# Designing a minibinder for a nuclear transport factor 2 family protein

The target is a nuclear transport factor 2 family protein from Pseudomonadota.

Target sequence: MNVQDHTAIAELAQTYFDALYEGDAAKFEAIFHADGYLHSNGGNAYAHMDVPTYLNVVRNREAPAARGEARADEVLGISFLSPTLAILTTREVFLPKLFTDVLVVVKFGDDWKIVSKAWDFTMIDQK

Starting binder sequence: SVEEVRRIIEKLKSGDETFRQMGEDLQEMAEGMAKGDMKQAADAQQRIIDRMQGISKDDPLAKELKAQLLEMADEQFGPIHGFDAEATLKKL

The predicted pose of the binder on its target:
Amino acid sequence: MNVQDHTAIAELAQTYFDALYEGDAAKFEAIFHADGYLHSNGGNAYAHMDVPTYLNVVRNREAPAARGEARADEVLGISFLSPTLAILTTREVFLPKLFTDVLVVVKFGDDWKIVSKAWDFTMIDQK
Amino acid sequence: SVEEVRRIIEKLKSGDETFRQMGEDLQEMAEGMAKGDMKQAADAQQRIIDRMQGISKDDPLAKELKAQLLEMADEQFGPIHGFDAEATLKKL
């Protein structure tokens, strides 16, 4: 594993946080593999969806930026499992929830893409 | 609730062809939600939204359906970052 790959995943994480805050489906489309998939049982509400479905969710929701909400984004870790496979773990506020995400990232040529996302959350103060 | 959703589906299916088709779509939406299949639920919801464009906003059954969709959208997308039921349903 090299510094260039670590930098690329750190930049992907920043794009991911910006896409969440801005509600920018184009940014998500740039970093998710089109065949990617999402799962969660957060709040005991099981949900699964493909990336195209997730992009529509993003397009149809009001973004935190539009509400002027505070943001607090954190990379919890980047674990390289092979030259082409990594785990990116993140924490971000998206009111009223504090999300913890596990992102499976795979290298295709020179590009890293998210192929799987799983998440959970806790509730925080809402104004 | 499951009972409220079932009741509204039956009312819709007793209506004209447009309402009957929305009843079938609402059932599909509810089935998707029950098994966590967000594509199935979202696709069914979109078909209902599209069909409602041709129905009077003052129709009592259409109002009841819109209220049910708002409640179900909170359930369907609640685990997903930043869900806003009103923004999602502005297309209605």
């Amino acid at each position: 594993m090299n510094v260039q790959d670590h930098t690329a995943i750190a930049e992907l994480a920043q794009t991911y946080f910006d896409a969440l805050y801005e509600g920018d489906a184009a940014k998500f489309e740039a970093i998710f593999h089109a065949d990617g998939y999402l799962h969660s049982n957060g709040g005991n509400a099981y949900a699964h969806m493909d990336v195209p479905t997730y992009l529509n969710v993003v397009r149809n929701r009001e973004a935190p930026a539009a509400r002027g909400e505070a943001r607090a984004d954190e990379v919890l870790g980047i674990s390289f499992l092979s030259p082409t496979l990594a785990i990116l773990t993140t924490r971000e506020v998206f009111l009223p929830k504090l999300f913890t995400d596990v992102l499976v990232v795979v290298k295709f040529g020179d590009d890293w893409k998210i192929v799987s996302k799983a998440w959970d959350f806790t509730m925080i103060d809402q104004k | 609730s499951v009972e409220e959703v079932r009741r509204i589906i039956e009312k819709l299916k007793s209506g004209d062809e447009t309402f009957r088709q929305m009843g079938e779509d609402l059932q599909e939406m509810a089935e998707g939600m029950a098994k966590g299949d967000m594509k199935q639920a979202a696709d069914a919801q979109q078909r209902i939204i599209d069909r409602m464009q041709g129905i009077s906003k003052d129709d009592p059954l259409a109002k009841e359906l819109k209220a049910q969709l708002l409640e179900m959208a909170d359930e369907q997308f609640g685990p997903i970052h930043g869900f806003d039921a009103e923004a999602t349903l502005k297309k209605l």

Every structure and outcome here comes from a computer prediction, and none from a laboratory measurement.

## Design 1

What happens on changing the binder's histidine 81 to glutamate? This loop residue has no contacts to assign, since the model cannot place the starting binder reliably.

The replacement is predicted to boost binding, and this design becomes the incumbent. Glu81 lies against target Leu20, Phe94 and Phe99, hydrogen-bonds to Tyr54, makes a backbone hydrogen bond to Arg61 and forms a salt bridge with Lys117. That charge pairing probably outweighs repulsion from the target's nearby Glu92 and Asp101.

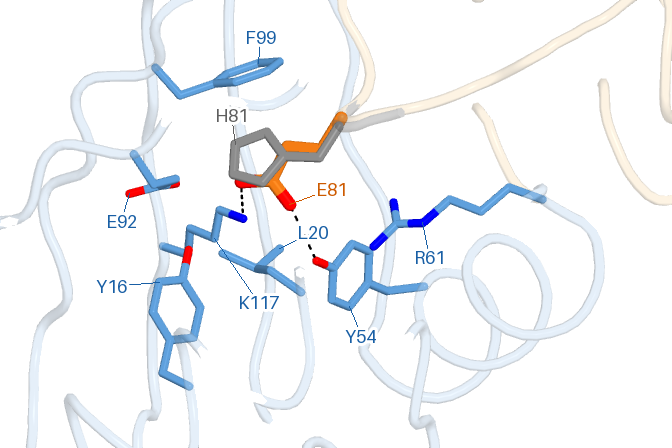
Histidine 81 to glutamate, with the old side chain gray, the new one orange, and target residues including Leu20, Tyr54 and Lys117 blue. Only one of the repeated predictions is pictured each time, with dashes for its possible hydrogen bonds; the discussion ignores those that don't recur across predictions.

## Design 2

What comes of changing phenylalanine 83 to tyrosine and aspartate 84 to lysine? In the binder's loop, Phe83 grazes target Arg61, while Asp84 forms a salt bridge with target Arg67 and sits near the negative Glu62.

Predicted binding is essentially unchanged, so the incumbent stays. Tyr83 brushes target Val57 and Arg61, and Lys84 only skims Arg67. The lost salt bridge may be worth little, or relief of repulsion from Glu62 may offset it.

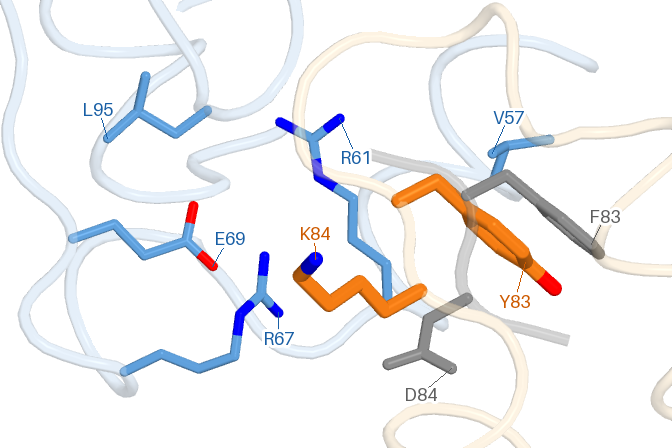
Phenylalanine 83 to tyrosine and aspartate 84 to lysine, with target Val57, Arg61 and Arg67.

## Design 3

How does the binder respond to changing glycine 36 to methionine and glutamate 81 to tyrosine? Gly36, in another loop, shares a backbone hydrogen bond with target His48, and Glu81 pairs with target Lys117.

The modelled interface deteriorates sharply, and the binder loses its settled position. Tyrosine cannot supply the salt bridge, and methionine may restrict a turn that glycine allows, but the two effects cannot be separated.

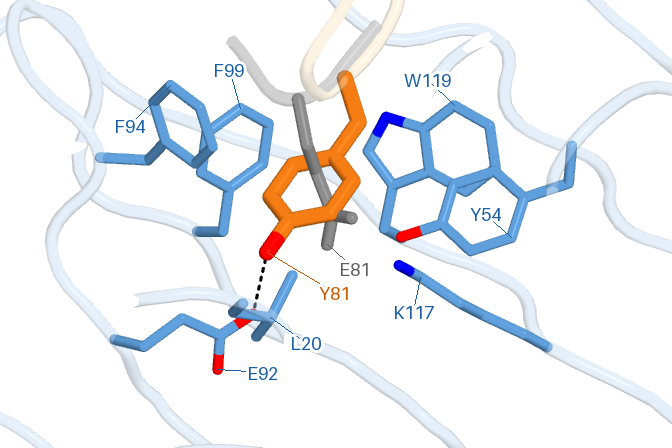
Glutamate 81 to tyrosine, with target Leu20, Phe94, Phe99 and Lys117.

## Design 4

What if the only replacement is methionine 38 to leucine? From the binder's third helix, Met38 rests along target Ala47, His48 and Met49, bonding backbone to backbone with His48.

This design is less likely to bind, by the model, and has no dependable placement. Leucine is also hydrophobic, so shape is the likely issue: its branched side chain may fit this strand less well than flexible methionine.

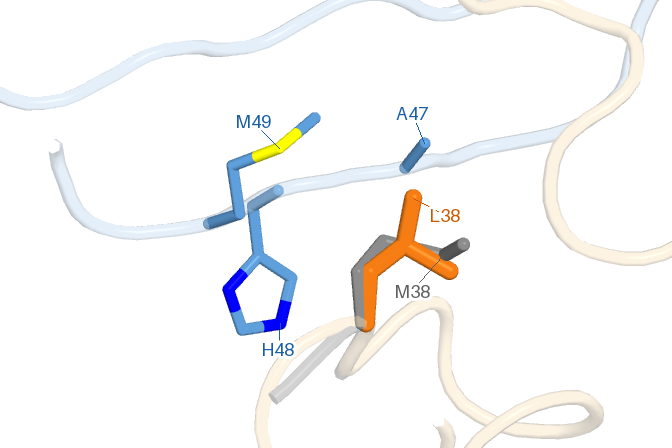
Methionine 38 to leucine, with target Ala47, His48 and Met49.

## Design 5

What follows from changing isoleucine 80 to threonine and phenylalanine 83 to glutamate? These binder loop residues lean on target Met49 and lightly meet target Arg61, respectively.

The pair is predicted to diminish binding greatly, leaving the arrangement of the complex uncertain. Both replacements trade hydrophobic surface for polar groups, which may deprive the loop of the packing that seats it.

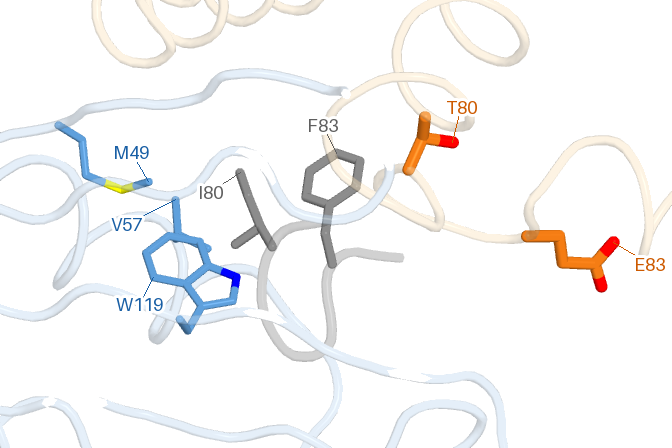
Isoleucine 80 to threonine and phenylalanine 83 to glutamate, overlaid on the incumbent's pose with target Met49, Val57 and Trp119.

## Design 6

How does changing methionine 38 to glutamine play out? The incumbent's methionine covers the target strand from Ala47 to Met49.

By the model, binding becomes far less likely, and no reliable contacts emerge. Glutamine has similar reach but ends in a polar amide. Taken with the leucine result, this suggests that the site needs both methionine's shape and its nonpolar character.

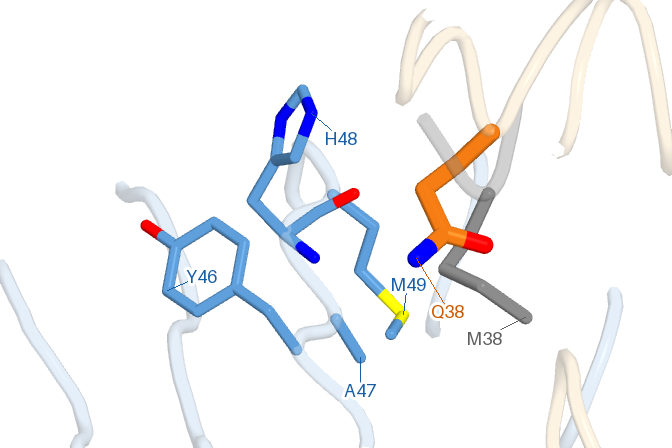
Methionine 38 to glutamine, with target Tyr46, Ala47, His48 and Met49.

## Design 7

What is the effect of changing isoleucine 80 to valine and glycine 82 to lysine? Binder Ile80 contacts target Met49, and Gly82 just reaches target Arg61 and Phe94.

The modelled interface deteriorates, with the binder's position left in doubt. Valine offers less packing surface, and lysine may crowd the loop or alter its bend. Either could be responsible.

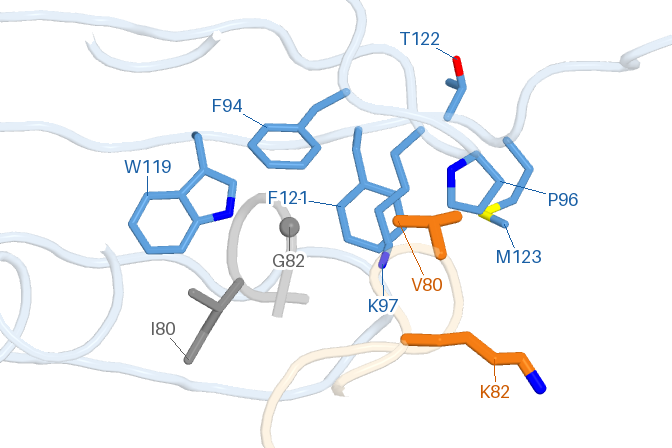
Isoleucine 80 to valine and glycine 82 to lysine, overlaid on the incumbent's pose with target Phe94, Lys97 and Trp119.

## Design 8

What about changing glycine 78 to asparagine and phenylalanine 83 to alanine? Gly78, in the binder's fourth helix, makes a backbone hydrogen bond to target Lys97, and Phe83 has marginal contact with target Arg61.

Together they are predicted to diminish binding, and the model finds no convincing way to seat the binder. Glycine may help the helix turn into the loop, or the phenyl ring may support the loop's shape.

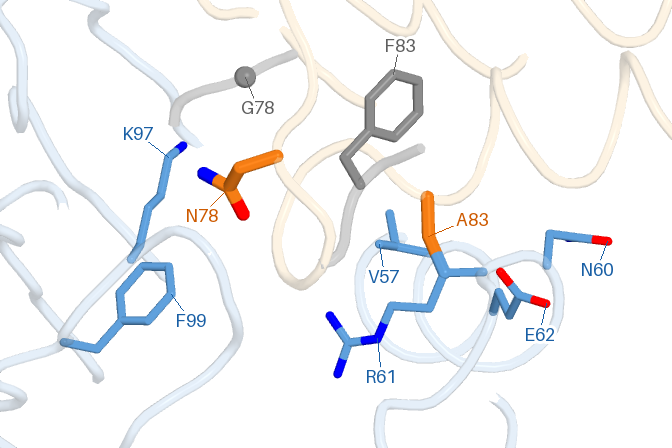
Glycine 78 to asparagine and phenylalanine 83 to alanine, with target Val57, Arg61 and Lys97.

## Design 9

Where does changing aspartate 74 to glutamate and proline 79 to methionine lead? Binder Asp74, in the fourth helix, has no lasting target contact, while the loop's Pro79 makes a backbone hydrogen bond to target Trp119.

The modelled interface improves greatly, and both replacements join the incumbent. Glu74 reaches a salt bridge with target Lys97. Met79 keeps the backbone bond and nestles among target Ala45, Ala47, Trp119 and Phe121. Binder Ile80, Gly82 and Phe83 also gain interactions with target Tyr54, Arg67 and Arg61, respectively. The longer acid and the filled hydrophobic patch may both contribute.

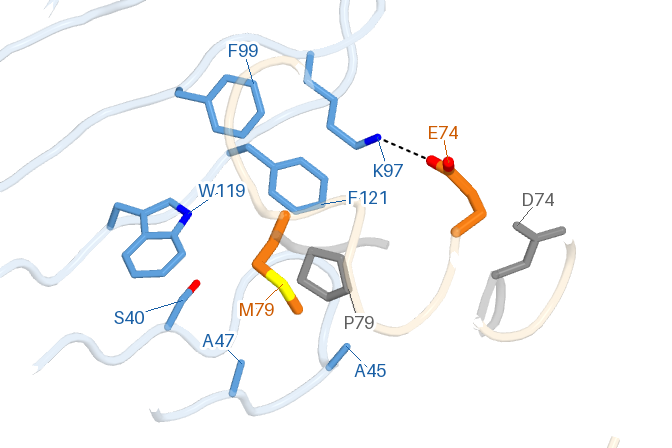
Aspartate 74 to glutamate and proline 79 to methionine, with target Ala45, Lys97, Trp119 and Phe121.

## Design 10

What happens on changing glutamine 40 to lysine and alanine 42 to phenylalanine? Both sit in the binder's third helix, and neither touches the target consistently.

The model rates this design less likely to bind. Lys40 finds no partner, while Phe42 meets target Thr53 and Val57. Binder Phe77 loses Val57, and the links from binder Glu74 and Gly82 to target Lys97 and Arg67 disappear. The ring may gain its contacts by shifting the binder.

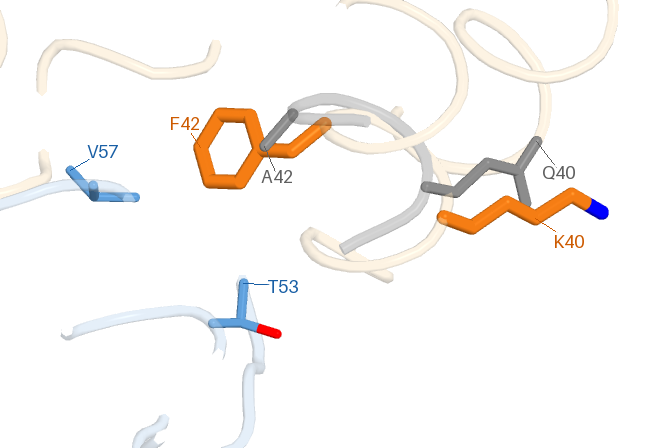
Glutamine 40 to lysine and alanine 42 to phenylalanine, with target Thr53 and Val57.

## Design 11

How does alanine 42 to phenylalanine fare alongside threonine 88 to glutamate? Binder Ala42 has no regular partner, whereas Thr88, in the fifth helix, lies against target Arg61 and hydrogen-bonds to the backbone of Glu62.

The modelled interface deteriorates markedly. Phe42 again meets target Thr53 and Val57, with the same losses elsewhere, and Glu88 exchanges threonine's contacts for one with target Asn60. Giving up that hydrogen bond plausibly adds to the cost.

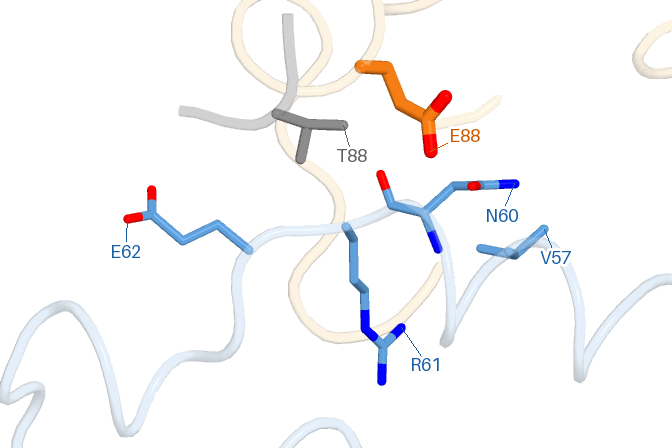
Threonine 88 to glutamate, with target Asn60, Arg61 and Glu62.

## Design 12

What if isoleucine 8 to leucine accompanies alanine 42 to phenylalanine? Ile8, in the binder's first helix, lacks persistent target contact, as does Ala42.

This combination is predicted to diminish binding. Leu8 stays uninvolved, and Phe42 settles on target Thr53 and Val57. Binder Lys39 and Phe77 lose those very partners, suggesting competition for the surface, and the Glu74 salt bridge goes too.

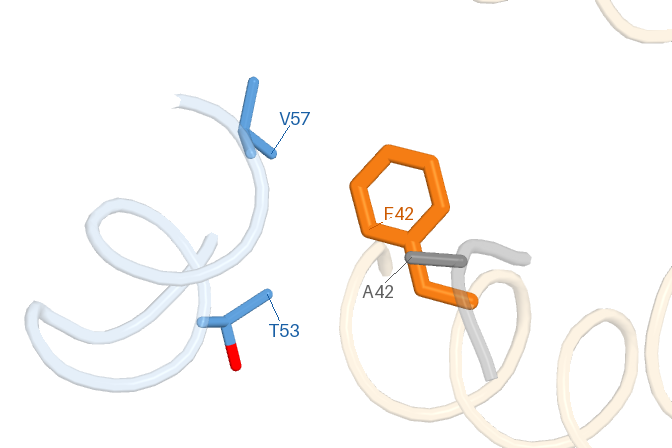
Alanine 42 to phenylalanine, beside target Thr53 and Val57.

## Design 13

What does alanine 42 to phenylalanine do alone? The incumbent's small alanine holds no steady contact with the target.

Binding is less likely, by the model. Phe42 takes target Thr53 and Val57 from binder Lys39 and Phe77, and Glu74 parts from target Lys97. The ring alone is therefore enough to cause these losses, probably by wedging against the target helix.

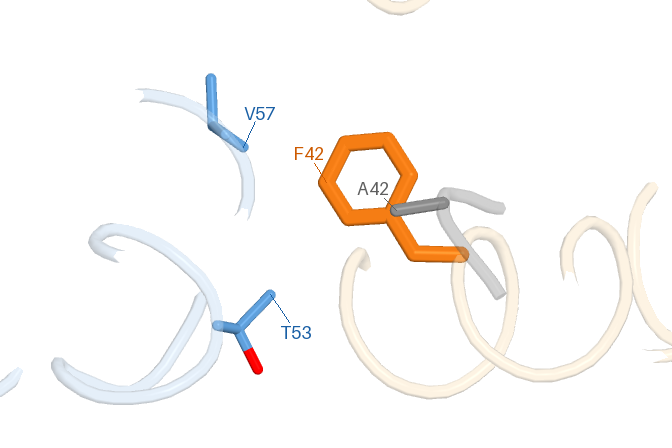
The single replacement of alanine 42 to phenylalanine, with target Thr53 and Val57.

## Design 14

What results from pairing alanine 42 to phenylalanine with lysine 63 to arginine? Neither binder Ala42 nor Lys63, in the fourth helix, regularly engages the target.

The modelled interface deteriorates. Arg63 gains no contact, Phe42 lies on target Thr53 and Val57, and binder Glu74, Phe77 and Gly82 lose interactions. Exchanging one positive residue for another outside the interface apparently does little to alter the ring's effect.

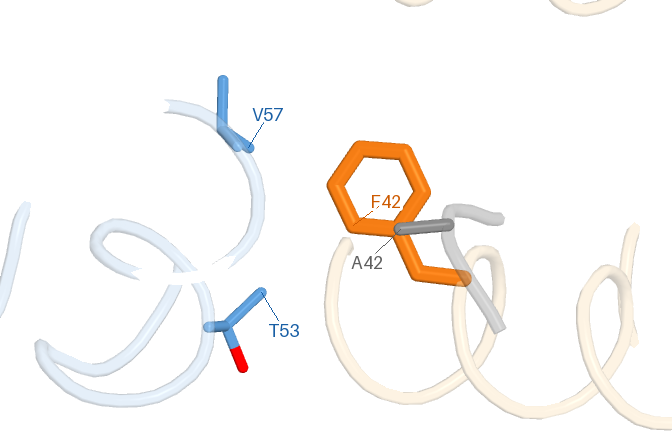
Target Thr53 and Val57 around the replacement of alanine 42 to phenylalanine.

## Design 15

How do glutamine 46 to methionine and threonine 88 to glutamate act together? Gln46, in the binder's third helix, grazes target Asn60, and Thr88 engages target Arg61 and the Glu62 backbone.

They are predicted to diminish binding. Met46 sits more fully against Asn60, Glu88 retains threonine's contacts, and binder Asp84 gains a salt bridge with target Arg67 while nearing Glu69. These contacts do not readily explain the result, though extra negative charge near Glu62 may matter.

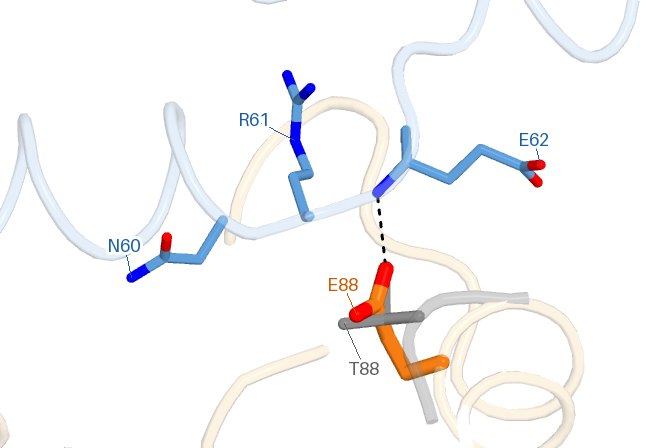
Threonine 88 to glutamate, beside target Asn60, Arg61 and Glu62.

## Design 16

What comes of combining alanine 42 to phenylalanine with glutamine 46 to methionine? One helical turn apart in the binder, Ala42 has no steady partner and Gln46 only brushes target Asn60.

The pair is predicted to boost binding, making this the new incumbent. Met46 rests on Asn60, and Phe42 now lies across target Asn56, Val57 and Asn60. Binder Lys39 and Glu74 keep their partners, although Phe77 loses target Val57 and Ile80 loses target Tyr54. Since phenylalanine alone is unfavorable, methionine seems to steer the ring into a better position.

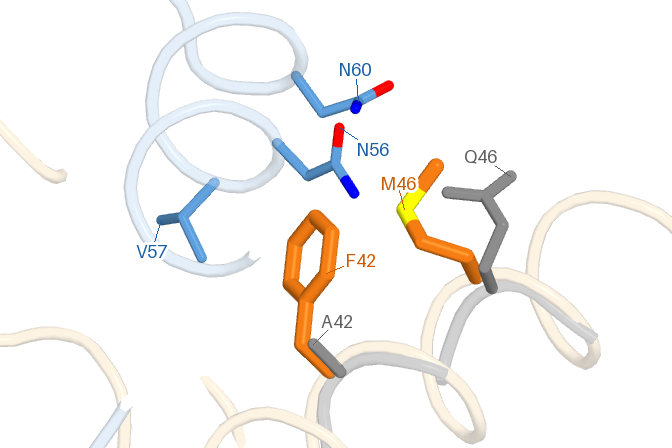
Alanine 42 to phenylalanine and glutamine 46 to methionine, with target Asn56, Val57 and Asn60.

## Design 17

What follows from changing methionine 46 to alanine? In the incumbent, Met46 presses against target Asn60.

The design is much less likely to bind, by the model. Ala46 loses that contact, and binder Phe42 slips from target Asn56 and Asn60 back to Thr53, which binder Lys39 releases. This supports the inference that a long, nonpolar neighbor positions the ring in a way that neither alanine nor glutamine does.

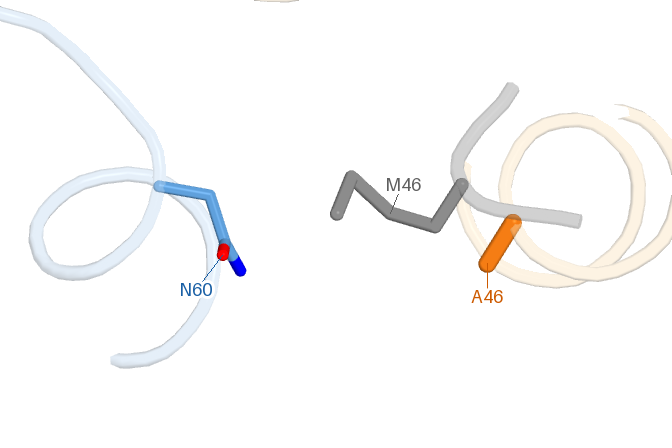
Methionine 46 to alanine, with target Asn60.

## Design 18

What is the effect of changing glutamate 81 to aspartate and alanine 87 to glutamate? Binder Glu81 pairs with target Lys117 amid hydrophobic residues, and Ala87, in the fifth helix, touches target Glu62 and Arg67.

The modelled interface deteriorates severely. Asp81 keeps the salt bridge but now presses on target Glu92, while Glu87 brings a negative charge beside Glu62. Binder Ile80 and Phe83 lose their packing against target Val57 and Arg61. Repulsion at either site, or a loop displaced by the shorter acid, could be the cause.

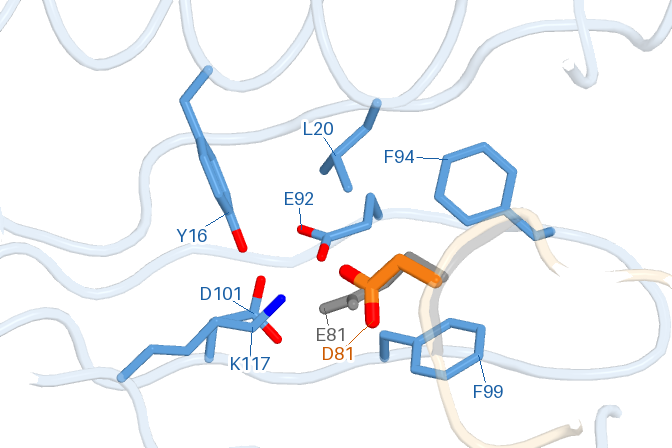
Glutamate 81 to aspartate, with target Glu92, Phe94, Asp101 and Lys117.

## Design 19

How does the binder respond to changing glutamate 75 to aspartate and glutamate 81 to isoleucine? Glu75, in the fourth helix, skims target Ala45, while Glu81 contacts target Leu20, Phe94, Phe99 and Lys117.

These replacements are predicted to diminish binding steeply, and no well-defined complex remains. Isoleucine might suit the hydrophobic neighbors but cannot pair with Lys117. That is a plausible cause, although Asp75 may share the blame.

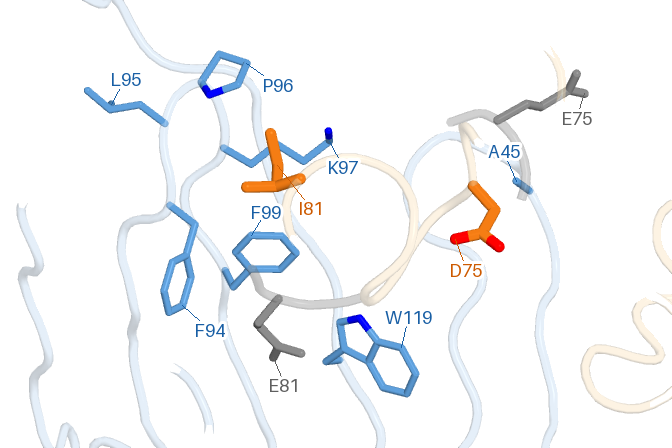
Glutamate 75 to aspartate and glutamate 81 to isoleucine, overlaid on the incumbent's pose with target Ala45, Phe94 and Phe99.

## Which design comes out ahead?

Design 16 is the best overall and, by the model, far more likely to bind than the start. It carries histidine 81 to glutamate, aspartate 74 to glutamate, proline 79 to methionine, alanine 42 to phenylalanine and glutamine 46 to methionine.

Final binder sequence: SVEEVRRIIEKLKSGDETFRQMGEDLQEMAEGMAKGDMKQAFDAQMRIIDRMQGISKDDPLAKELKAQLLEMAEEQFGMIEGFDAEATLKKL

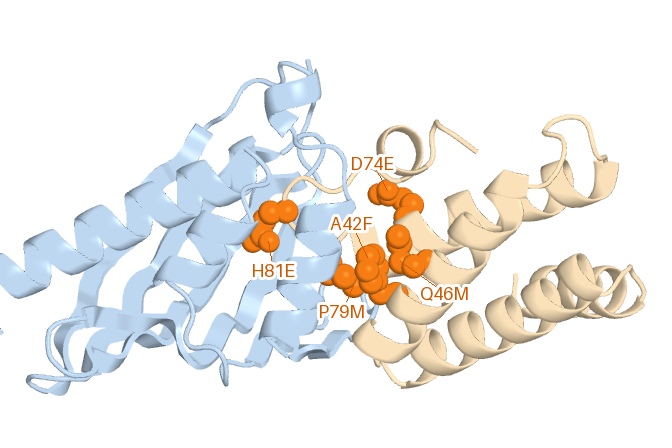
The whole final complex, with the target pale blue, the binder pale orange and the side chains that differ from the start as orange spheres.

## What does this target want from a binder?

The predictions favor a loop with glutamate at binder position 81, reaching past target Leu20, Phe94 and Phe99 to Lys117. They also favor methionine at 79 against target Trp119 and Phe121, together with glutamate at 74 opposite target Lys97, though these two are tested only as a pair.

On the binder's third helix, the model prefers methionine at 38, along the target strand around His48, to leucine or glutamine. Phenylalanine at 42 suits the target helix around Val57, but in these designs only with methionine at 46 beside it.

The predictions argue against tyrosine, isoleucine or aspartate at 81, smaller residues at 80, replacing the glycines at 36, 78 and 82, and adding acids at 87 or 88 near target Glu62. Each of these cautions rests on combined replacements, so the individual costs remain uncertain.